# Mutating a nanobody against odorant binding protein 42

The target was odorant binding protein 42 from Papilionoidea.

Target sequence: MHQILVFCLLIFQAVTAEPPPPQCRGPPAGLHKSPKECCKFPKVFKEEDFKECGIEKPAEEDGSFHHRGPPDCDKQICLLQANNLMKDDTTIDKEAVTAFMQKWADANGDFKDAVDVAIDRCLKKDLPGPPELCEATKMIFCIGSTVFMNCPKWEDTDDCKKVKEHIEECKPYFN

Starting nanobody, numbered sequentially rather than by an antibody scheme: EVQLVESGGGVVQPGGSLRLSCVASRILVFLTMMAWYRQTPGNQRDWLATILSDNSAYYADSVKGRFTVSRDNAKNTVYLQMNSLRPEDTALYYCRDHFHKYWGQGTLVTVSS

Structure prediction before any mutation:
């Protein structure tokens, strides 16, 4: 009885004090490129829209741009306006965005499940982020991050295999 | 559970500098929206800075030009470089993962002559 109780306490302490899997406490080791590049994410907006809204493509970046000044919320709103995704100058049309992303998923069928999750998380609920941050910025980030977390098409490199395995194993701890 | 541990706080003279660190566990800082906040007694937490996965950084007007947020993905760490510190910057500083709505325990910064 007490030997079983002591043994259960040791097992119970190991289970109750069980930390998250060590591999989920930080990024995968030995990455040589940005993990976001590992998802084969088709273009959502036209290149013409980016140019017309004055949105620059950054050069290949190695971290020196981490404190770049705030992206112009007006440029992101411009991108949404160009695609008829705003109700007015300041209000996102969430129904229009939902329909837009569903149409995109129809053309990119592998991404249908990821888009469904992004619609639930980003368009049916309050957007994550500080209230002071632009709603368009928060929405674009929420959708992009959620699709990445549910990416159906991965680059077949050693780094990207590590990223994919890490995301799939650790995903419950990200939510 | 997500754990966020801030460090680097301390006592500094006006005009001085400090670098705060926020080490995250159970999240990848490059996959989420990481932010810095500060709080004085009896007040709500004030947003200071946010960094996104594409290295875009956003700042409150009160700290723009003096504070810089950055990220080291290999160390799963977010930094707040604070320059030209003023007595009104005295506060408890927190990092936050906005995707998972977690807060750190905070690190105290005191700016006094």
């Amino acid at each position: 009885m007490h030997q079983i109780l002591v043994f259960c306490l040791l097992i119970f302490q190991a289970v109750t004090a069980e930390p998250p899997p060590p591999q989920c406490r930080g990024p995968p080791a030995g990455l040589h490129k940005s993990p976001k590049e590992c998802c084969k994410f088709p273009k959502v907006f036209k290149e013409e829209d980016f140019k017309e809204c004055g949105i620059e493509k950054p050069a290949e970046e190695d971290g020196s741009f981490h404190h770049r000044g705030p992206p112009d919320c007006d440029k992101q709103i411009c991108l949404l306006q160009a695609n008829n995704l705003m109700k007015d100058d300041t209000t996102i049309d969430k129904e229009a965005v939902t329909a837009f992303m569903q149409k995109w998923a129809d053309a990119n069928g592998d991404f249908k499940d990821a888009v469904d999750v992004a619609i639930d998380r980003c368009l049916k609920k309050d957007l994550p982020g500080p209230p002071e941050l632009c709603e368009a910025t928060k929405m674009i980030f929420c959708i992009g991050s959620t699709v990445f977390m549910n990416c159906p098409k991965w680059e077949d490199t050693d780094d990207c295999k590590k990223v994919k395995e890490h995301i799939e194993e650790c995903k419950p701890y990200f939510n | 559970e997500v754990q966020l541990v801030e460090s680097g706080g301390g006592v500094v003279q006006p005009g001085g500098s400090l670098r705060l660190s926020c080490v995250a566990s159970r999240i990848l800082v490059f996959l989420t929206m990481m932010a810095w906040y500060r709080q004085t007694p009896g007040n709500q937490r004030d947003w200071l800075a946010t960094i996104l996965s594409d290295n875009s950084a956003y700042y409150a007007d009160s700290v723009k030009g003096r504070f810089t947020v950055s990220r080291d993905n290999a160390k799963n760490t977010v930094y707040l470089q604070m320059n030209s510190l003023r007595p009104e910057d005295t506060a408890l500083y927190y990092c936050r993962d906005h995707f998972h709505k977690y807060w750190g325990q905070g690190t105290l910064v005191t700016v006094s002559s």

All structures and outcomes below were predicted computationally, and none was tested by experiment.

## Candidate 1: I27P/S53Y

I27P/S53Y was strongly disfavored by the calculation relative to the starting design, which remained the incumbent. I27 in CDR1 had only grazed target Y173, and S53 in CDR2 had lain near target K36 and F141. The mutant could not be placed reliably. Proline may have distorted its loop, or tyrosine may have been too bulky.

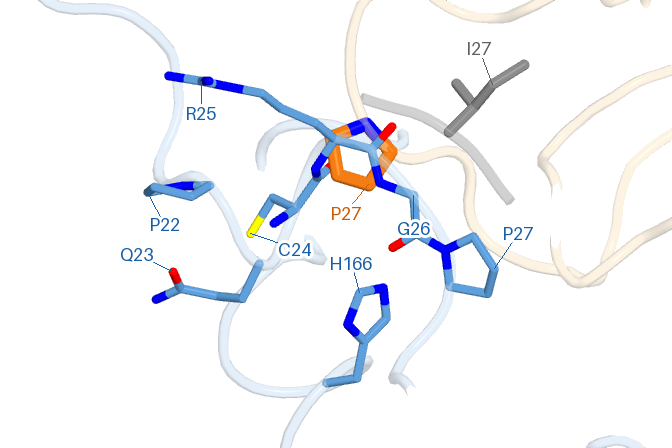
I27P overlaid on the earlier pose near target C24, G26 and H166, with the old side chain gray, the new one orange and target residues blue. Each close-up shows one of several predicted models, with close polar atoms joined by dashes; a bond that most other predictions lack is treated as absent in the text.

## Candidate 2: M33S/N55I

M33S/N55I was predicted to weaken binding and was dropped. M33 in CDR1 had rested against target P128, G129 and F141, whereas serine only brushed P130, L133 and F141. CDR2 position 55 traded target H66 for P58 as the nanobody shifted. Losing methionine's nonpolar bulk was one plausible cost.

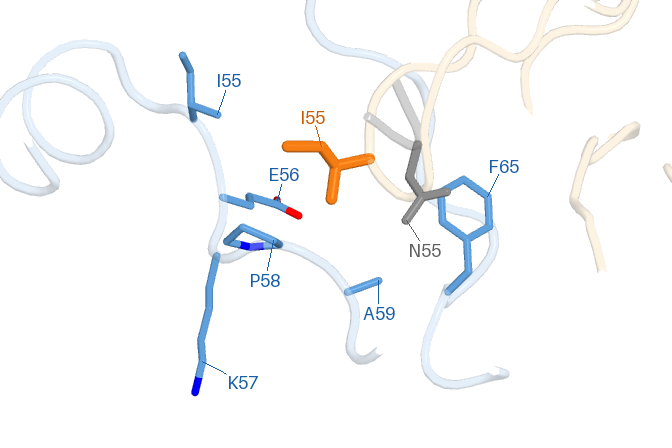
N55I near target K57, P58 and F65, with the old binder overlaid on the new pose.

## Candidate 3: L31V/F99I

L31V/F99I was predicted to stabilize the complex and became the incumbent. CDR1 position 31 moved from target F174 to F148 and M149, and neighboring binder F30 gained target L31 and F148. In CDR3, I99 kept target P128 and F141 but gave up R121. Smaller, branched side chains may have fitted this hydrophobic surface more closely, though neither mutation was tested alone.

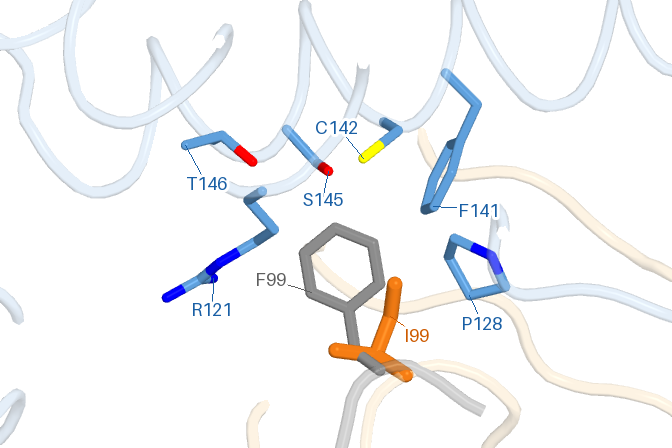
F99I beside target R121, P128 and F141.

## Candidate 4: L52Y/A57Y

L52Y/A57Y was far inferior by the score and was set aside. In CDR2, L52 had leaned on target F141, while A57 had scarcely reached target R68. No dependable pose emerged, so crowding by the added rings remained a guess.

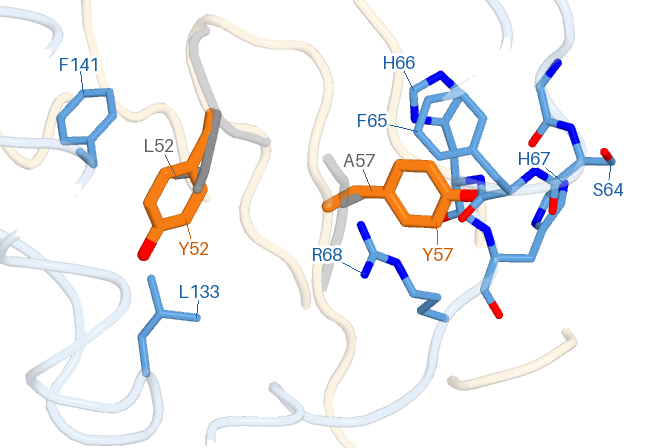
L52Y/A57Y overlaid on the earlier pose near target R68, L133 and F141.

## Candidate 5: F30W/S56D

F30W/S56D was expected to make little difference, and the incumbent stayed. In CDR1, tryptophan kept target L31, P35 and F148 and added P27 and P28. In CDR2, D56 met target P70, whereas serine had skimmed F65, H66 and R68. The larger ring found room, but broader contact brought no predicted benefit to the pair.

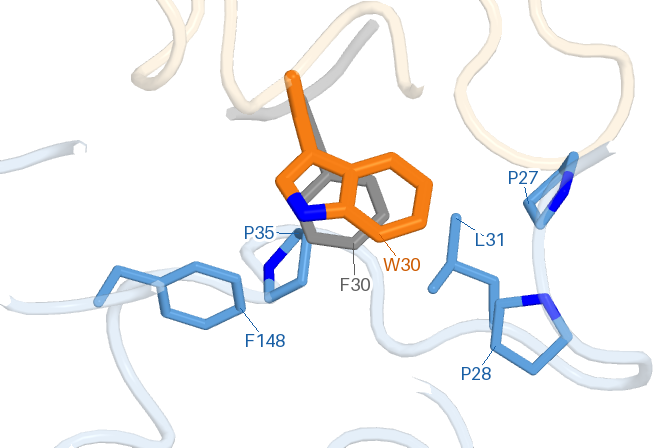
F30W among target P27, P28, L31, P35 and F148.

## Candidate 6: V31T/Y58R

V31T/Y58R was predicted to destabilize the complex severely and was rejected. V31 had sat against target F148 and M149, and Y58 in CDR2 against target P71, L133 and T137. The mutant's placement was uncertain. A hydroxyl and a positive charge were probably poor matches for these largely nonpolar patches.

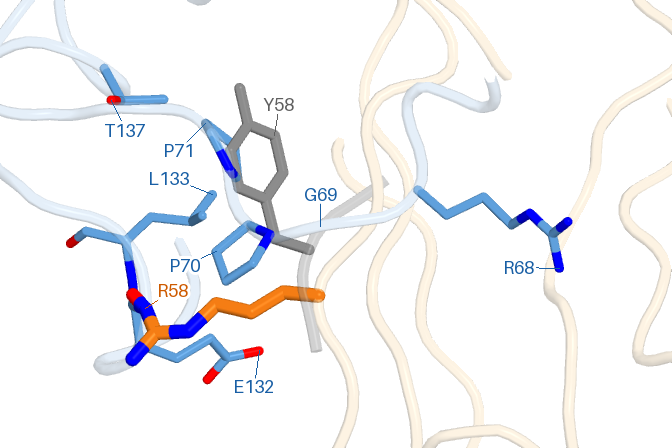
Y58R near target P71, L133 and T137.

## Candidate 7: I27G/S53R

I27G/S53R was expected to hurt greatly, leaving the incumbent unchanged. I27 had lightly touched target F174, and S53 had hydrogen-bonded to target K36. No reliable pose was found. Arginine might have been repelled by that lysine, and glycine might have loosened CDR1.

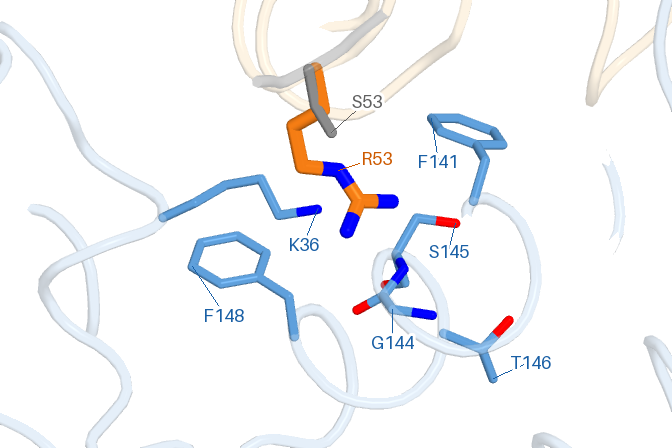
S53R overlaid on the earlier pose near target K36, F141 and S145.

## Candidate 8: F30Y/H100P

F30Y/H100P was predicted to strengthen binding and was carried forward with L31V/F99I. Y30 kept target P35 and F148, left L31, and reached V163, H166, I167 and F174, with a hydrogen bond to H166. Tyrosine seemed suited to a hydrophobic pocket that offered a polar partner. In CDR3, P100 rested on target N175, giving up histidine's hydrogen bond to the target F174 backbone. The two contributions could not be separated.

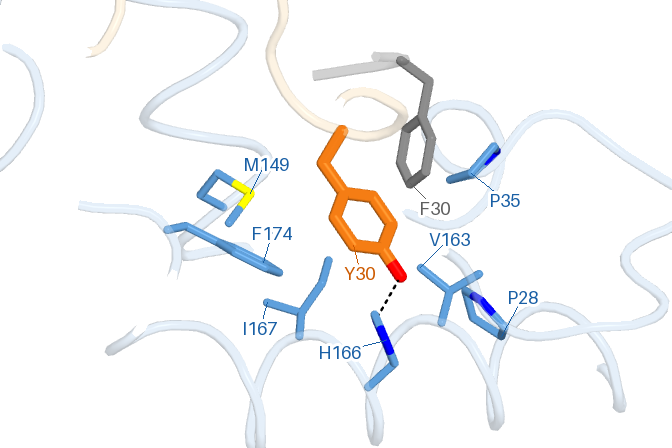
F30Y among target P35, V163, H166, I167 and F174.

## Candidate 9: T32S/K101E

T32S/K101E was about level with the incumbent by the score and was not adopted. Either side chain at CDR1 position 32 only grazed target F141, and CDR3 position 101 made no lasting contact with either charge. Their marginal roles probably explained the tolerance.

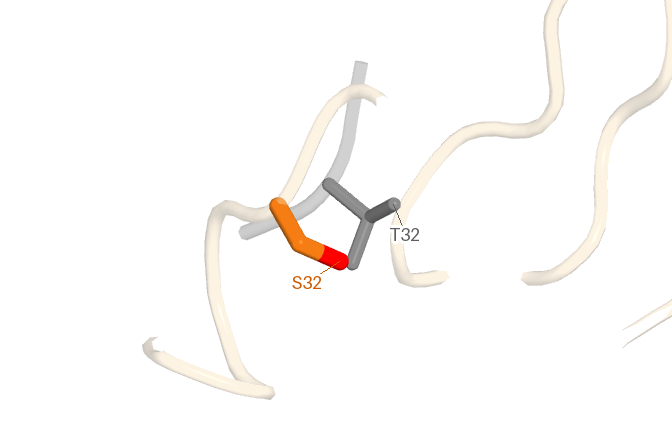
T32S, with no target residue close enough to be drawn.

## Candidate 10: L28I/A57T

The calculation heavily disfavored L28I/A57T, and it was discarded. Neither original residue had steadily touched the target. T57 still did not, but I28 in CDR1 met target P20, C24, R25, Y173 and F174. The nanobody moved, and its I27 lost target C24, G26 and H166. The new contacts may have come at the expense of a better loop arrangement.

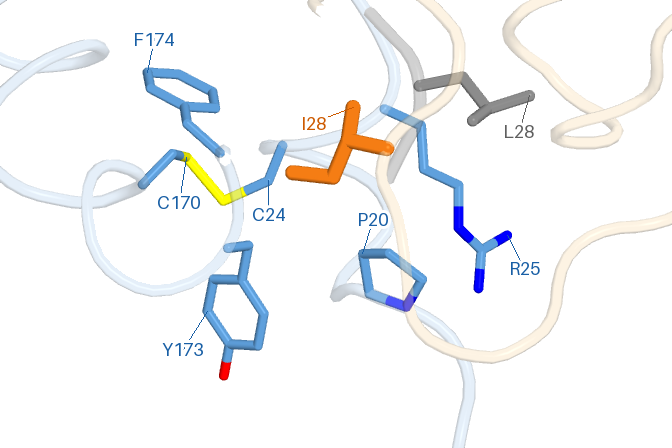
L28I near target P20, C24, R25, Y173 and F174, with the old binder overlaid on the new pose.

## Candidate 11: P100N/K101E

P100N/K101E was expected to hurt and was not kept. Asparagine only brushed target N175, where proline had packed, and E101 made no steady contact. The pose shifted, again pulling binder I27 from target C24, G26 and H166. Since K101E had been tolerated alongside T32S, losing proline's packing or rigidity was the likelier, though unproven, cause.

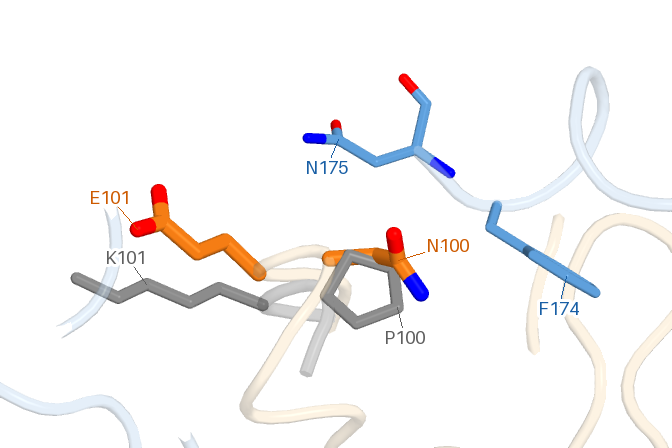
P100N/K101E with target F174 and N175.

## Candidate 12: I27H/T50L

I27H/T50L was predicted to weaken binding sharply, so the incumbent stood. I27 had nestled among target C24, G26, H166 and F174, but the more polar histidine kept only a glancing contact with F174. In CDR2, L50 pressed against target P71, P130 and L133, whereas threonine had just skimmed the last two. Either mutation could have driven the accompanying shift, which cost binder V29 its contacts with target P27 and P35.

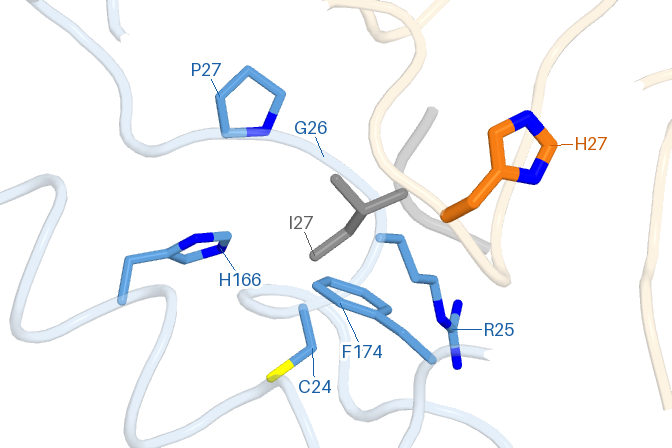
I27H near target C24, G26, H166 and F174.

## Candidate 13: T32Q/S53I

By the score, T32Q/S53I was much inferior, and it was dropped. Both original residues had lightly touched target F141, and S53 also K36. The complex could not be modelled with confidence. As with tyrosine and arginine, a larger residue at binder position 53 may have lacked room, although glutamine could also have interfered.

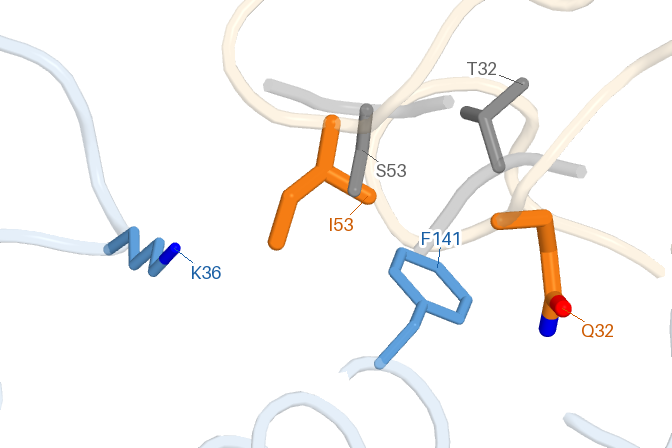
T32Q/S53I near target K36 and F141.

## Candidate 14: T32S/Y58W

T32S/Y58W was predicted to destabilize the complex greatly and was rejected. Position 32 still grazed target F141. W58 kept target L133, lost T137 and added G69, P70 and P71. The earlier tolerance of T32S cast suspicion on tryptophan, but the contacts did not explain so large a penalty.

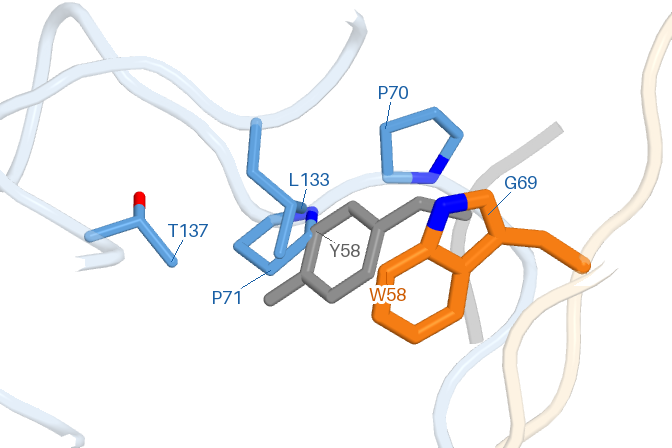
Y58W among target G69, P70, P71, L133 and T137.

## Candidate 15: R26S/Y30R

R26S/Y30R was expected to hurt badly and was set aside. R26 in CDR1 had hydrogen-bonded to the target Y173 backbone, and Y30 had filled the pocket around target F148, H166 and I167. No trustworthy pose resulted. Burying arginine's charge there was probably costly, and serine may have forfeited the backbone bond.

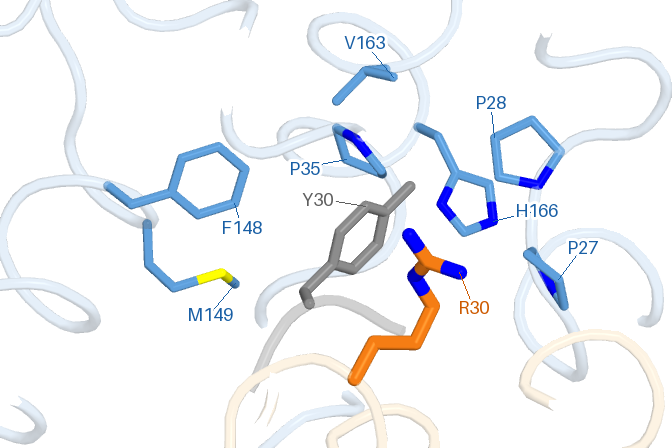
Y30R overlaid on the earlier pose near target P35, F148, V163 and H166.

## Candidate 16: L52F/Y58T

L52F/Y58T was strongly disfavored by the calculation and was not retained. F52 kept leucine's contact with target F141 and spread onto P71, L133 and T137. T58 barely reached target L133, whereas tyrosine had covered L133 and T137. The nanobody shifted, and its I27 lost target C24, G26 and H166. A ring at position 52 apparently could not stand in for the one at 58.

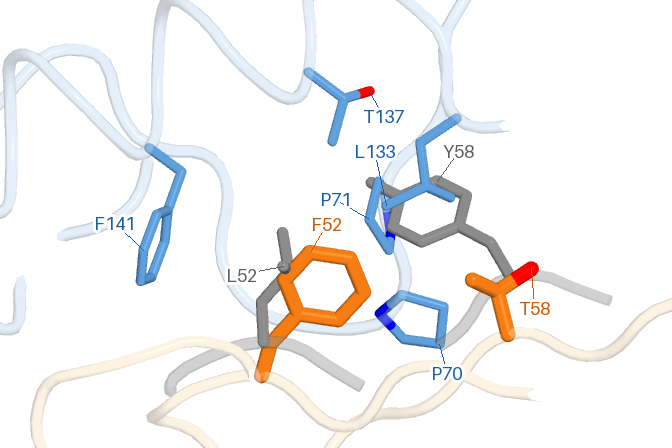
L52F/Y58T near target P71, L133, T137 and F141.

## The final design and what the predictions favored

The best design was candidate 8, carrying F30Y/L31V/F99I/H100P. It was far superior to the start by the score, and its interface was modelled with confidence.

Final sequence: EVQLVESGGGVVQPGGSLRLSCVASRILVYVTMMAWYRQTPGNQRDWLATILSDNSAYYADSVKGRFTVSRDNAKNTVYLQMNSLRPEDTALYYCRDHIPKYWGQGTLVTVSS

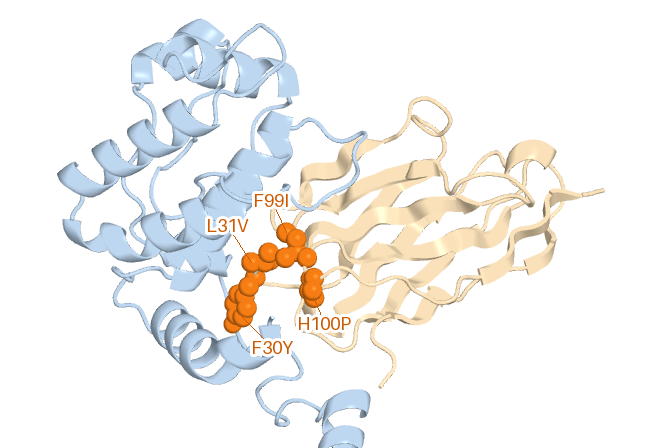
The final complex, with the target pale blue, the binder pale orange and side chains that differ from the start as orange spheres.

The predictions favored a mostly hydrophobic interface with much of its contact in CDR1. Binder position 30 suited an aromatic ring, with tyrosine fitting among target P35, F148, V163, I167 and F174 while bonding to H166. Around it, the binder used branched aliphatic residues: I27 against target C24, G26, H166 and F174, V29 against P27 and P35, and V31 against F141, S145 and M149. Binder R26 and N76 added hydrogen bonds to the target backbone.

Target F141 was also covered by the binder's nonpolar M33, L52 and I99. Binder W47 and H98 lay against target P130, and binder P100 against target N175. Tyrosine was best retained at binder position 58, over target L133 and T137.

The calculations argued against enlarging binder S53, replacing I27 or Y58, putting a ring at 52, or introducing charge at 30 or small polar residues at 31 and 33. Each warning was an inference from paired mutations. Added contacts did not by themselves improve predicted binding, especially when CDR1 was displaced.